The target was the energy transducer TonB from Salinimonas.

Target sequence: MKKFSLLLLPLVLAGCNTTDSNNAKSAFPQQYVDLTAKDSQHLLEKYWVLGVKKSPAPPPDAVRDNLAGCTTVTFLINSSGRADGYKIANSYPEGVFDRHVLAALARWRYKPAEGNNDKMPVLTRVSISFMPELASNAEEAEQRCNNLADQ

Starting minibinder sequence: SEALEAAKARLRAKYANDGDDIEVEIYRGKDGTPYAVIEFEPDGFNIRLRLIPDETLERVLRELAQ

Computed backbone of the complex, before any changes:
Amino acid sequence: MKKFSLLLLPLVLAGCNTTDSNNAKSAFPQQYVDLTAKDSQHLLEKYWVLGVKKSPAPPPDAVRDNLAGCTTVTFLINSSGRADGYKIANSYPEGVFDRHVLAALARWRYKPAEGNNDKMPVLTRVSISFMPELASNAEEAEQRCNNLADQ
Amino acid sequence: SEALEAAKARLRAKYANDGDDIEVEIYRGKDGTPYAVIEFEPDGFNIRLRLIPDETLERVLRELAQ
């Protein structure tokens, strides 16, 4: 009479092989604070303080063509103070500065703020803009890039 | 001015790693509101990282608005 034996699926002990270390370790934590909204961005200082290390370099193509522009990235500050889980939120000109911004972000380190003893992960965003002295697209870059910080 | 340079020095100390040299500059937007950036000038480019307002930055900017 007990034909239904769906419970026979044992917990297969494949636990250690379920996660890929490089990507899975970068997966979002179960607890984090989302500070990407305009009215909450100012709270970042209660959790993390950016430590700037090195100048980003402008792309060679942008130097050649006197191109101004920007990239805005949303990312998680993980419990190690490293940026993780990058997503491009805005790019102008599209794709021109992205790699250089991501390379800079990957080298930055955030220090835990006073009172952040739990090293709480935070979702945040940054925008880096590039302006050569004689930019061929200065007016459009000013419109497309400065307005992004105000959103 | 001395007040402006002291304000920039305070922001540099907050955001720089020990031994690193960064430049902080303060600009005004179209509505006259001041804002601060970390600024780099490689290869004739002005590269700006806009600082997110915080308690320290807000205090500095208020002092400069006077």
């Amino acid at each position: 009479m007990k034909k239904f034996s769906l419970l026979l699926l044992p917990l297969v002990l494949a636990g250690c092989n379920t996660t890929d270390s490089n990507n899975a370790k970068s997966a979002f934590p179960q607890q984090y604070v989302d500070l990407t909204a305009k009215d909450s961005q100012h709270l970042l200082e209660k959790y993390w303080v950016l430590g700037v290390k090195k100048s980003p370099a402008p792309p060679p193509d942008a130097v050649r063509d006197n191109l101004a522009g920007c990239t805005t990235v949303t990312f998680l500050i993980n419990s190690s103070g490293r940026a993780d889980g990058y997503k491009i939120a805005n790019s102008y000109p599209e794709g021109v500065f992205d790699r250089h911004v991501l390379a800079a972000l990957a080298r930055w380190r955030y220090k835990p703020a006073e009172g952040n003893n739990d090293k709480m992960p935070v979702l945040t965003r940054v925008s880096i803009s590039f302006m050569p002295e004689l930019a061929s697209n200065a007016e459009e870059a000013e419109q497309r890039c400065n307005n992004l910080a105000d959103q | 001015s001395e007040a402006l340079e002291a304000a920039k020095a305070r922001l540099r100390a907050k955001y720089a790693n020990d031994g690193d040299d960064i430049e902080v500059e303060i600009y005004r937007g179209k509505d006259g509101t001041p804002y601060a950036v970390i600024e780099f000038e490689p290869d004739g480019f002005n590269i700006r990282l806009r600082l997110i307002p915080d308690e320290t930055l807000e205090r500095v900017l208020r002092e400069l608005a006077q």

All structures and binding effects here were model predictions, and experiments might show something different.

## Alanine 16 to tryptophan

Mutating binder alanine 16 to tryptophan was predicted to be harmful. This loop alanine had only grazed target Lys111, and the mutant could not be placed reliably on TonB. The loop may have had trouble accommodating a bulky indole ring.

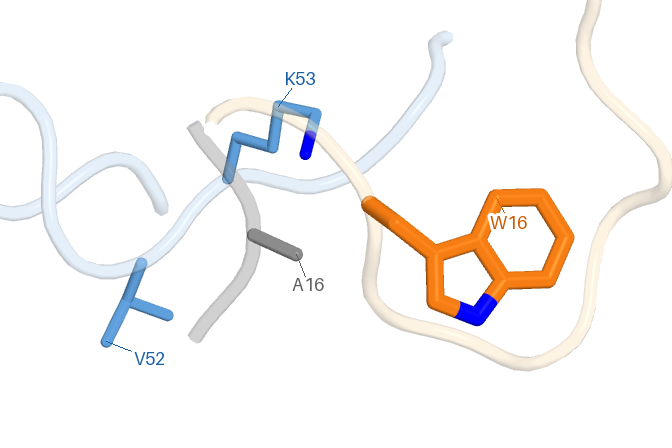
Alanine 16 (gray) to tryptophan (orange), with target Val52 and Lys53 in blue. Each close-up shows one of several predicted models, with close polar atoms joined by dashes; only those that persist from model to model count as bonds in the text.

## Asparagine 17 to aspartate

With binder asparagine 17 changed to aspartate, predicted affinity rose sharply, and this mutant became the current lead. The loop asparagine had rested against target Gly51, whereas aspartate packed against target Lys53 and formed salt bridges with it and Lys111. A negative charge probably suited these lysines. The pose also shifted, bringing binder Phe45 against target Met131 and binder Leu49 against target Val126.

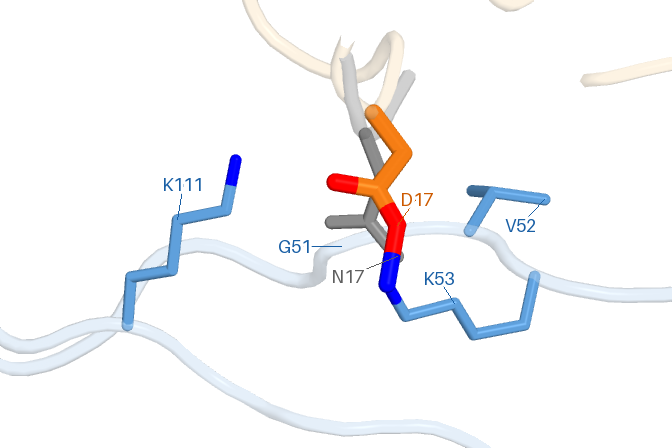
Asparagine 17 to aspartate, with target Gly51, Lys53 and Lys111.

## Aspartate 20 to glutamate

Changing binder aspartate 20 to glutamate gave a mutant that scored far below the current lead. Asp20, in a loop, had only brushed target Lys53, yet no dependable binding mode remained after it was lengthened by one methylene. So faint a contact did not explain the loss.

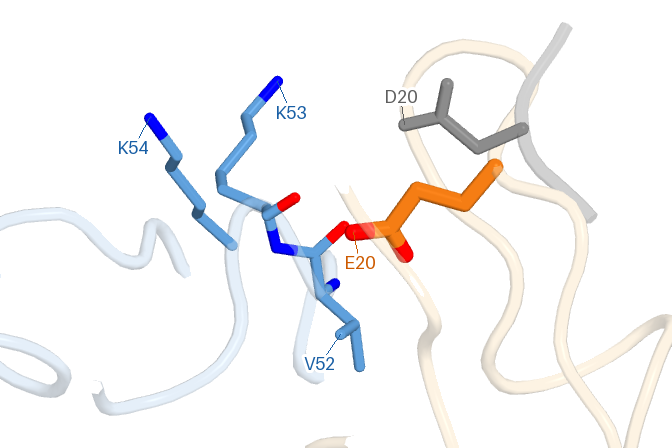
Aspartate 20 to glutamate, overlaid on the earlier pose, with target Val52, Lys53 and Lys54.

## Proline 42 to glutamate

The mutation of proline 42 to glutamate, in the binder's second strand, was predicted to be helpful and was carried into the current lead. Both residues lay against target Pro58. Binder Ile47 now reached that proline too, while binder Leu49 lost contact with target Ile128. Removing proline's backbone constraint may have let the strand settle more favorably.

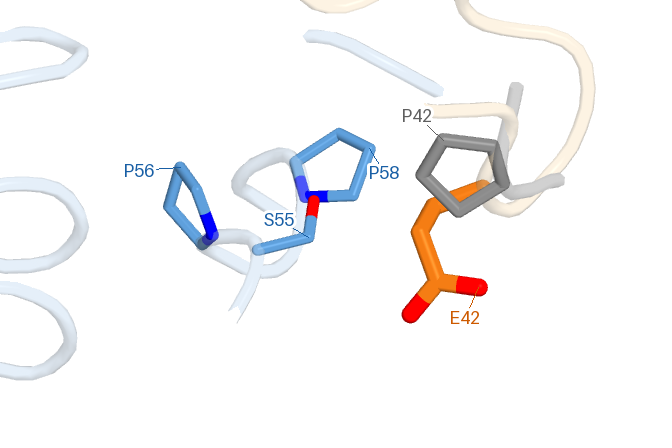
Proline 42 to glutamate, with target Ser55, Pro56 and Pro58.

## Leucine 49 to arginine

Predicted affinity fell steeply on changing leucine 49 to arginine in the binder's third strand. Leucine had packed against target Trp108, and the mutant had no reliable pose. A long, charged side chain was probably a poor match for this hydrophobic site.

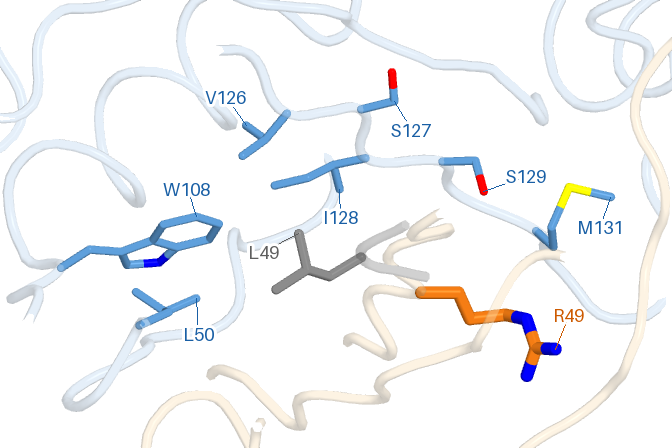
Leucine 49 to arginine, overlaid on the earlier pose, with target Trp108, Val126 and Ile128.

## Lysine 14 to arginine

In the binder's first helix, lysine 14 to arginine was predicted to be very harmful. Lysine had formed a salt bridge with target Glu45 and leaned on target Val49; with arginine, the binder's placement became uncertain. Since the charge was preserved, the broader guanidinium group may have been the problem.

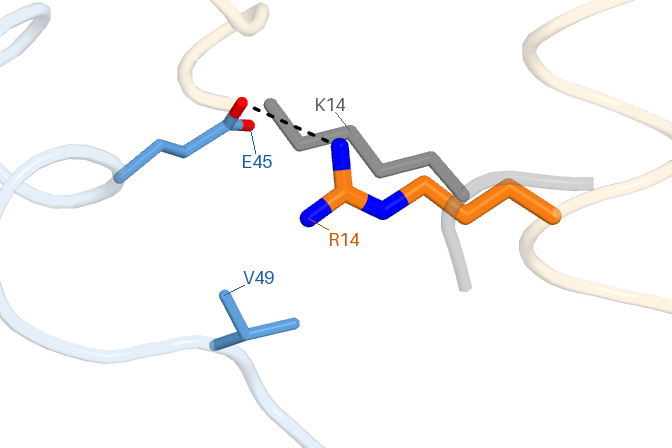
Lysine 14 to arginine, with target Glu45 and Val49.

## Phenylalanine 45 to serine

Changing phenylalanine 45 to serine, in the binder's third strand, made predicted affinity fall sharply. The ring had nestled among target Pro58, Ala62, Val63, Phe130, Met131 and Pro132. The mutant adopted another pose, in which serine hydrogen-bonded to target Gln41 and paired backbones with target Ser127. These polar contacts apparently could not replace a hydrophobic anchor.

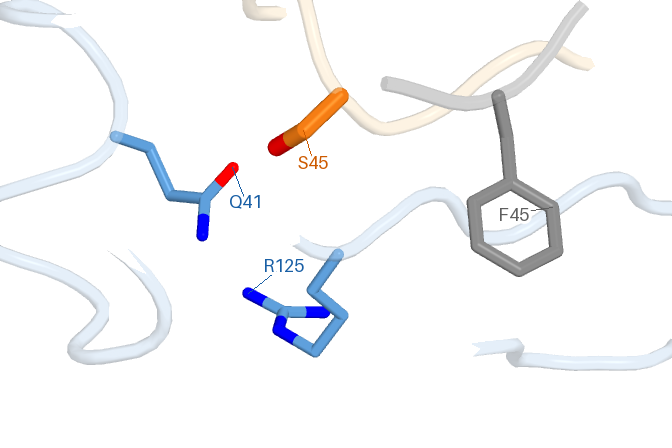
Phenylalanine 45 to serine, with the old binder overlaid on the new pose near target Gln41 and Arg125.

## Aspartate 17 to arginine

The mutant taking binder aspartate 17 to arginine scored far below the current lead. In that lead's model, Asp17 packed against target Gly51, without its earlier salt bridges. Arginine only skimmed target Gly51 and Lys53. Repulsion from nearby target lysines was a plausible cause, consistent with aspartate's advantage over neutral asparagine.

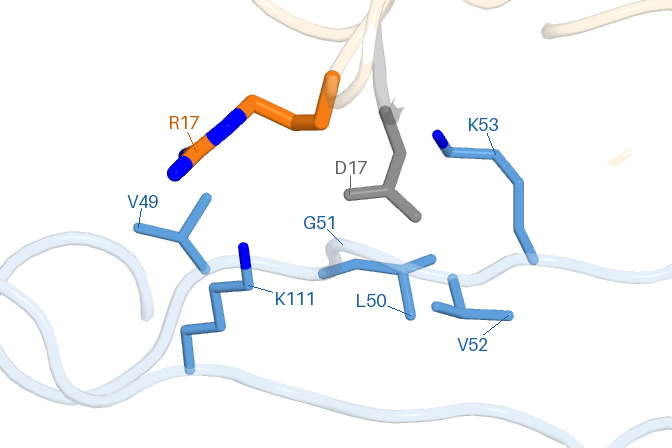
Aspartate 17 to arginine, with target Gly51, Lys53 and Lys111.

## Arginine 48 to lysine

Predicted affinity fell with arginine 48 to lysine in the binder's third strand. Lysine kept the backbone hydrogen bond with target Ser129 but lost arginine's packing against target Met131. Binder Tyr15 and Ile38 also lost contact with target Lys53. These losses may have outweighed new packing by binder Phe40 and Leu49.

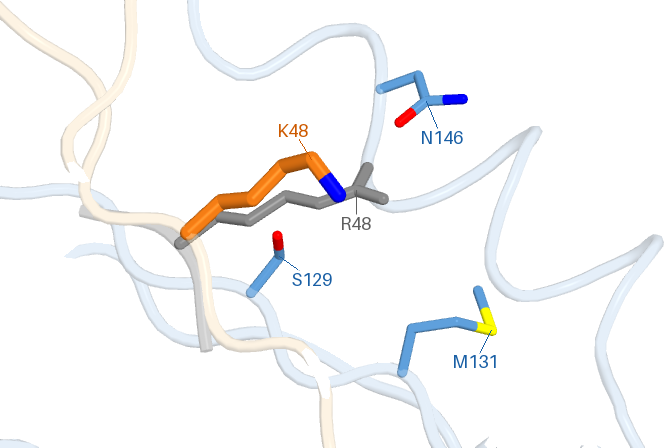
Arginine 48 to lysine, with target Ser129, Met131 and Asn146.

## Aspartate 54 to tyrosine

Aspartate 54 to tyrosine, in a binder loop, was predicted to be strongly harmful. Aspartate had sat against target Glu45 despite their like charges. Tyrosine made no lasting target contact, and the binder took a different pose. Removing an apparent repulsion thus did not help, for reasons the contacts left unclear.

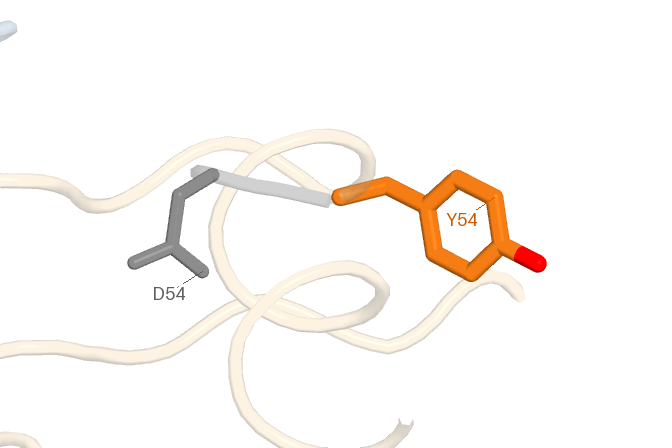
Aspartate 54 to tyrosine, with the old binder overlaid on the new pose.

## Glutamate 42 to aspartate

When binder glutamate 42 was mutated to aspartate, predicted affinity fell greatly. Glutamate had packed against target Pro58, while the mutant lacked a trustworthy pose. Proline had also made that contact, so the position may have needed nonpolar carbon surface, of which aspartate offered less.

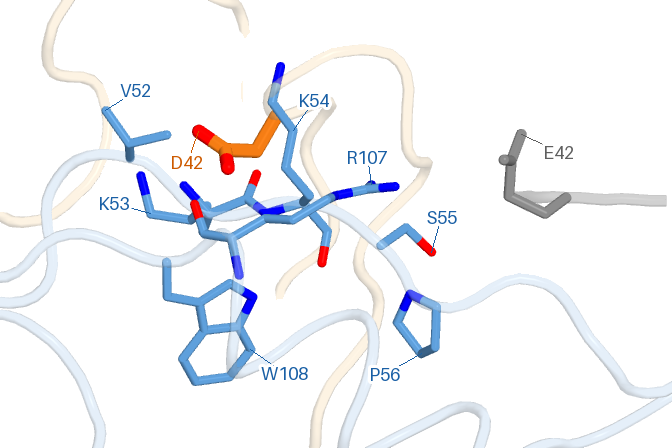
Glutamate 42 to aspartate, overlaid on the earlier pose, with target Lys53, Ser55, Pro56 and Trp108.

## Isoleucine 52 to serine

With loop isoleucine 52 changed to serine, the binder scored far below the current lead. Isoleucine had rested on target Gln41, whereas serine touched target Leu44. Binder Asp31 gained a salt bridge with target Lys38, but binder Tyr15 and Ile38 lost their hold on target Lys53. The larger, nonpolar side chain may have helped seat the wider interface.

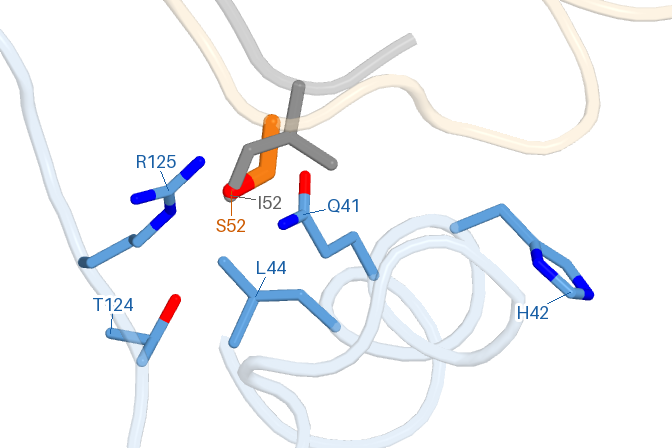
Isoleucine 52 to serine, with target Gln41, His42 and Leu44.

## Phenylalanine 40 to serine

A large fall in predicted affinity followed phenylalanine 40 to serine in the binder's second strand. The ring had lain against target Lys53 and Ser55. Serine kept no consistent contact and the pose changed, suggesting that the broad aromatic surface had helped position the binder.

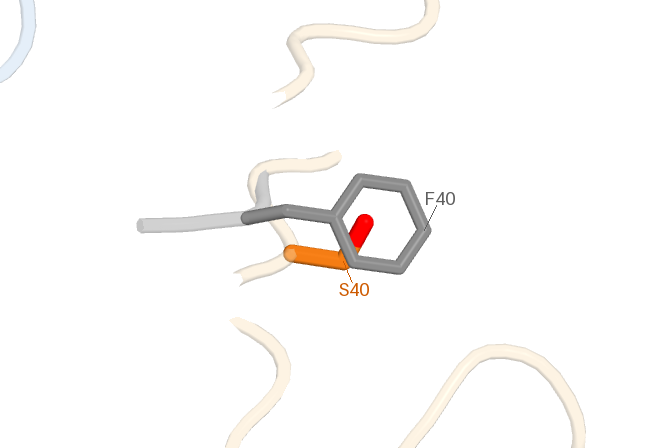
Phenylalanine 40 to serine, with the old binder overlaid on the new pose.

## Tyrosine 35 to aspartate

Tyrosine 35 to aspartate, also in the binder's second strand, was predicted to be very harmful. Tyrosine had hydrogen-bonded to target Asn146, while aspartate, probably too short to reach, found no stable partner. Binder Glu55 also came close to the like charge of target Glu45.

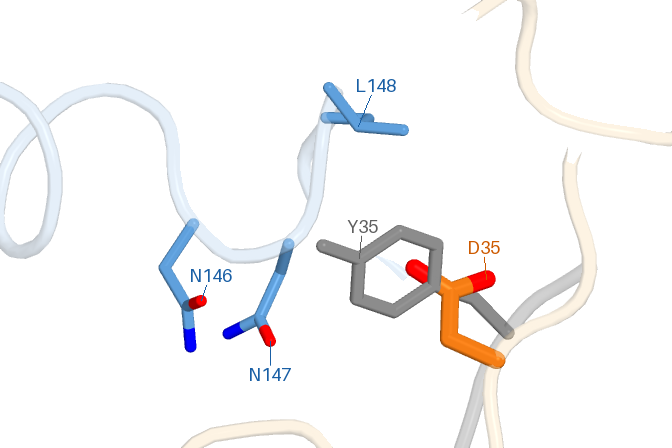
Tyrosine 35 to aspartate, with target Asn146, Asn147 and Leu148.

## Glutamate 55 to histidine

In the binder's second helix, glutamate 55 to histidine was predicted to be harmless, scoring about level with the current lead, and was not carried forward. Glutamate had only grazed target Glu45, whereas histidine made a backbone hydrogen bond to it. Binder Ile47 lost contact with target Pro58, possibly offsetting that gain.

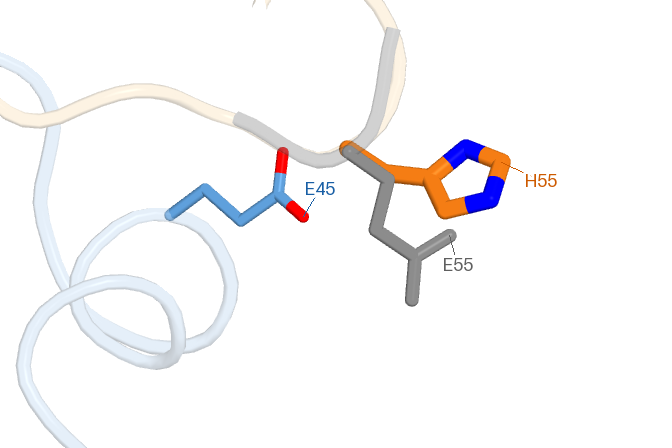
Glutamate 55 to histidine, with target Glu45.

## Leucine 49 to isoleucine

The mutant changing binder leucine 49 to isoleucine scored below the current lead. Isoleucine retained the contact with target Trp108 and added target Ile128, so lost packing was no explanation. Staying hydrophobic cost less than introducing arginine had, but branching near the backbone may have fitted less well than leucine's shape.

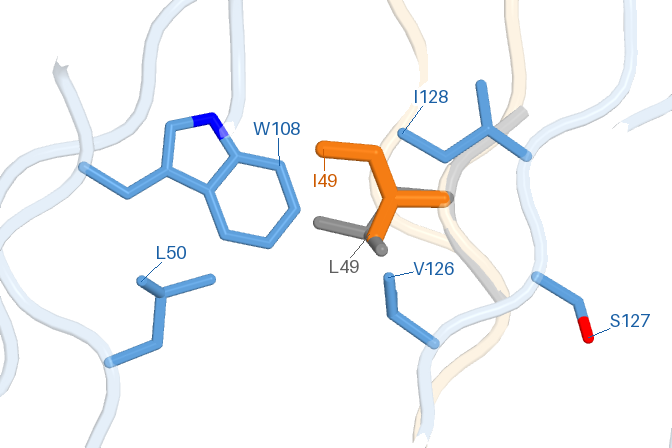
Leucine 49 to isoleucine, with target Trp108, Val126 and Ile128.

## Glutamate 55 to tyrosine

Predicted affinity fell sharply on mutating binder glutamate 55 to tyrosine. Both residues made only glancing contact with target Glu45. Binder Leu49 gained packing against target Ile128, and binder Ile38 lost it against target Lys53. These small changes did not account for so large an effect.

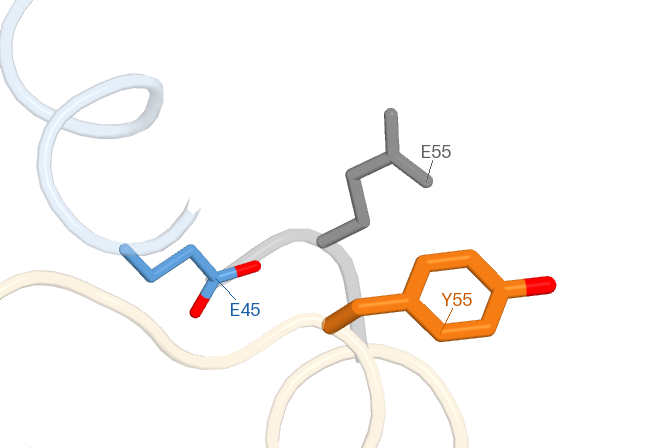
Glutamate 55 to tyrosine, with target Glu45.

## What the predictions favored

The best design overall carried asparagine 17 to aspartate and proline 42 to glutamate. It scored far above the start, with a confidently modelled interface.

Final sequence: SEALEAAKARLRAKYADDGDDIEVEIYRGKDGTPYAVIEFEEDGFNIRLRLIPDETLERVLRELAQ

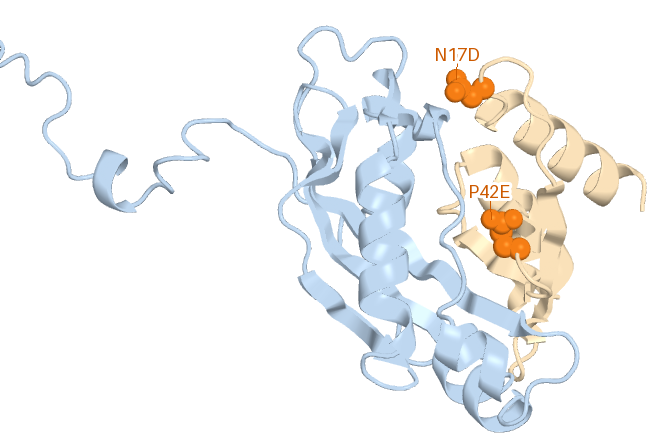
The final complex, with the target pale blue, the binder pale orange and the mutated side chains Asp17 and Glu42 as orange spheres.

The predictions favored a binder strand whose Asn46, Arg48 and Arg50 paired backbones with target Met131, Ser129 and Ser127. Along that strand, they preferred a large aromatic at 45 for the hydrophobic patch around target Phe130, arginine over lysine at 48, and leucine at 49 against target Trp108. Binder Phe40 and Ile52 supplied further nonpolar bulk, and binder Tyr35 reached target Asn146.

Among charged binder positions, the predictions favored lysine at 14 opposite target Glu45, aspartate at 17 near target Lys53 and Lys111, and glutamate at 42 against target Pro58, along with the existing aspartates at 20 and 54. They argued against small polar residues at the packing positions, positive charge at 17 or 49, tryptophan at 16 and tyrosine at 55, where histidine was tolerated. Even conservative swaps at 14, 20, 42, 48 and 49 lowered predicted affinity, so this target appeared to want a close match in side-chain length and shape as well as charge.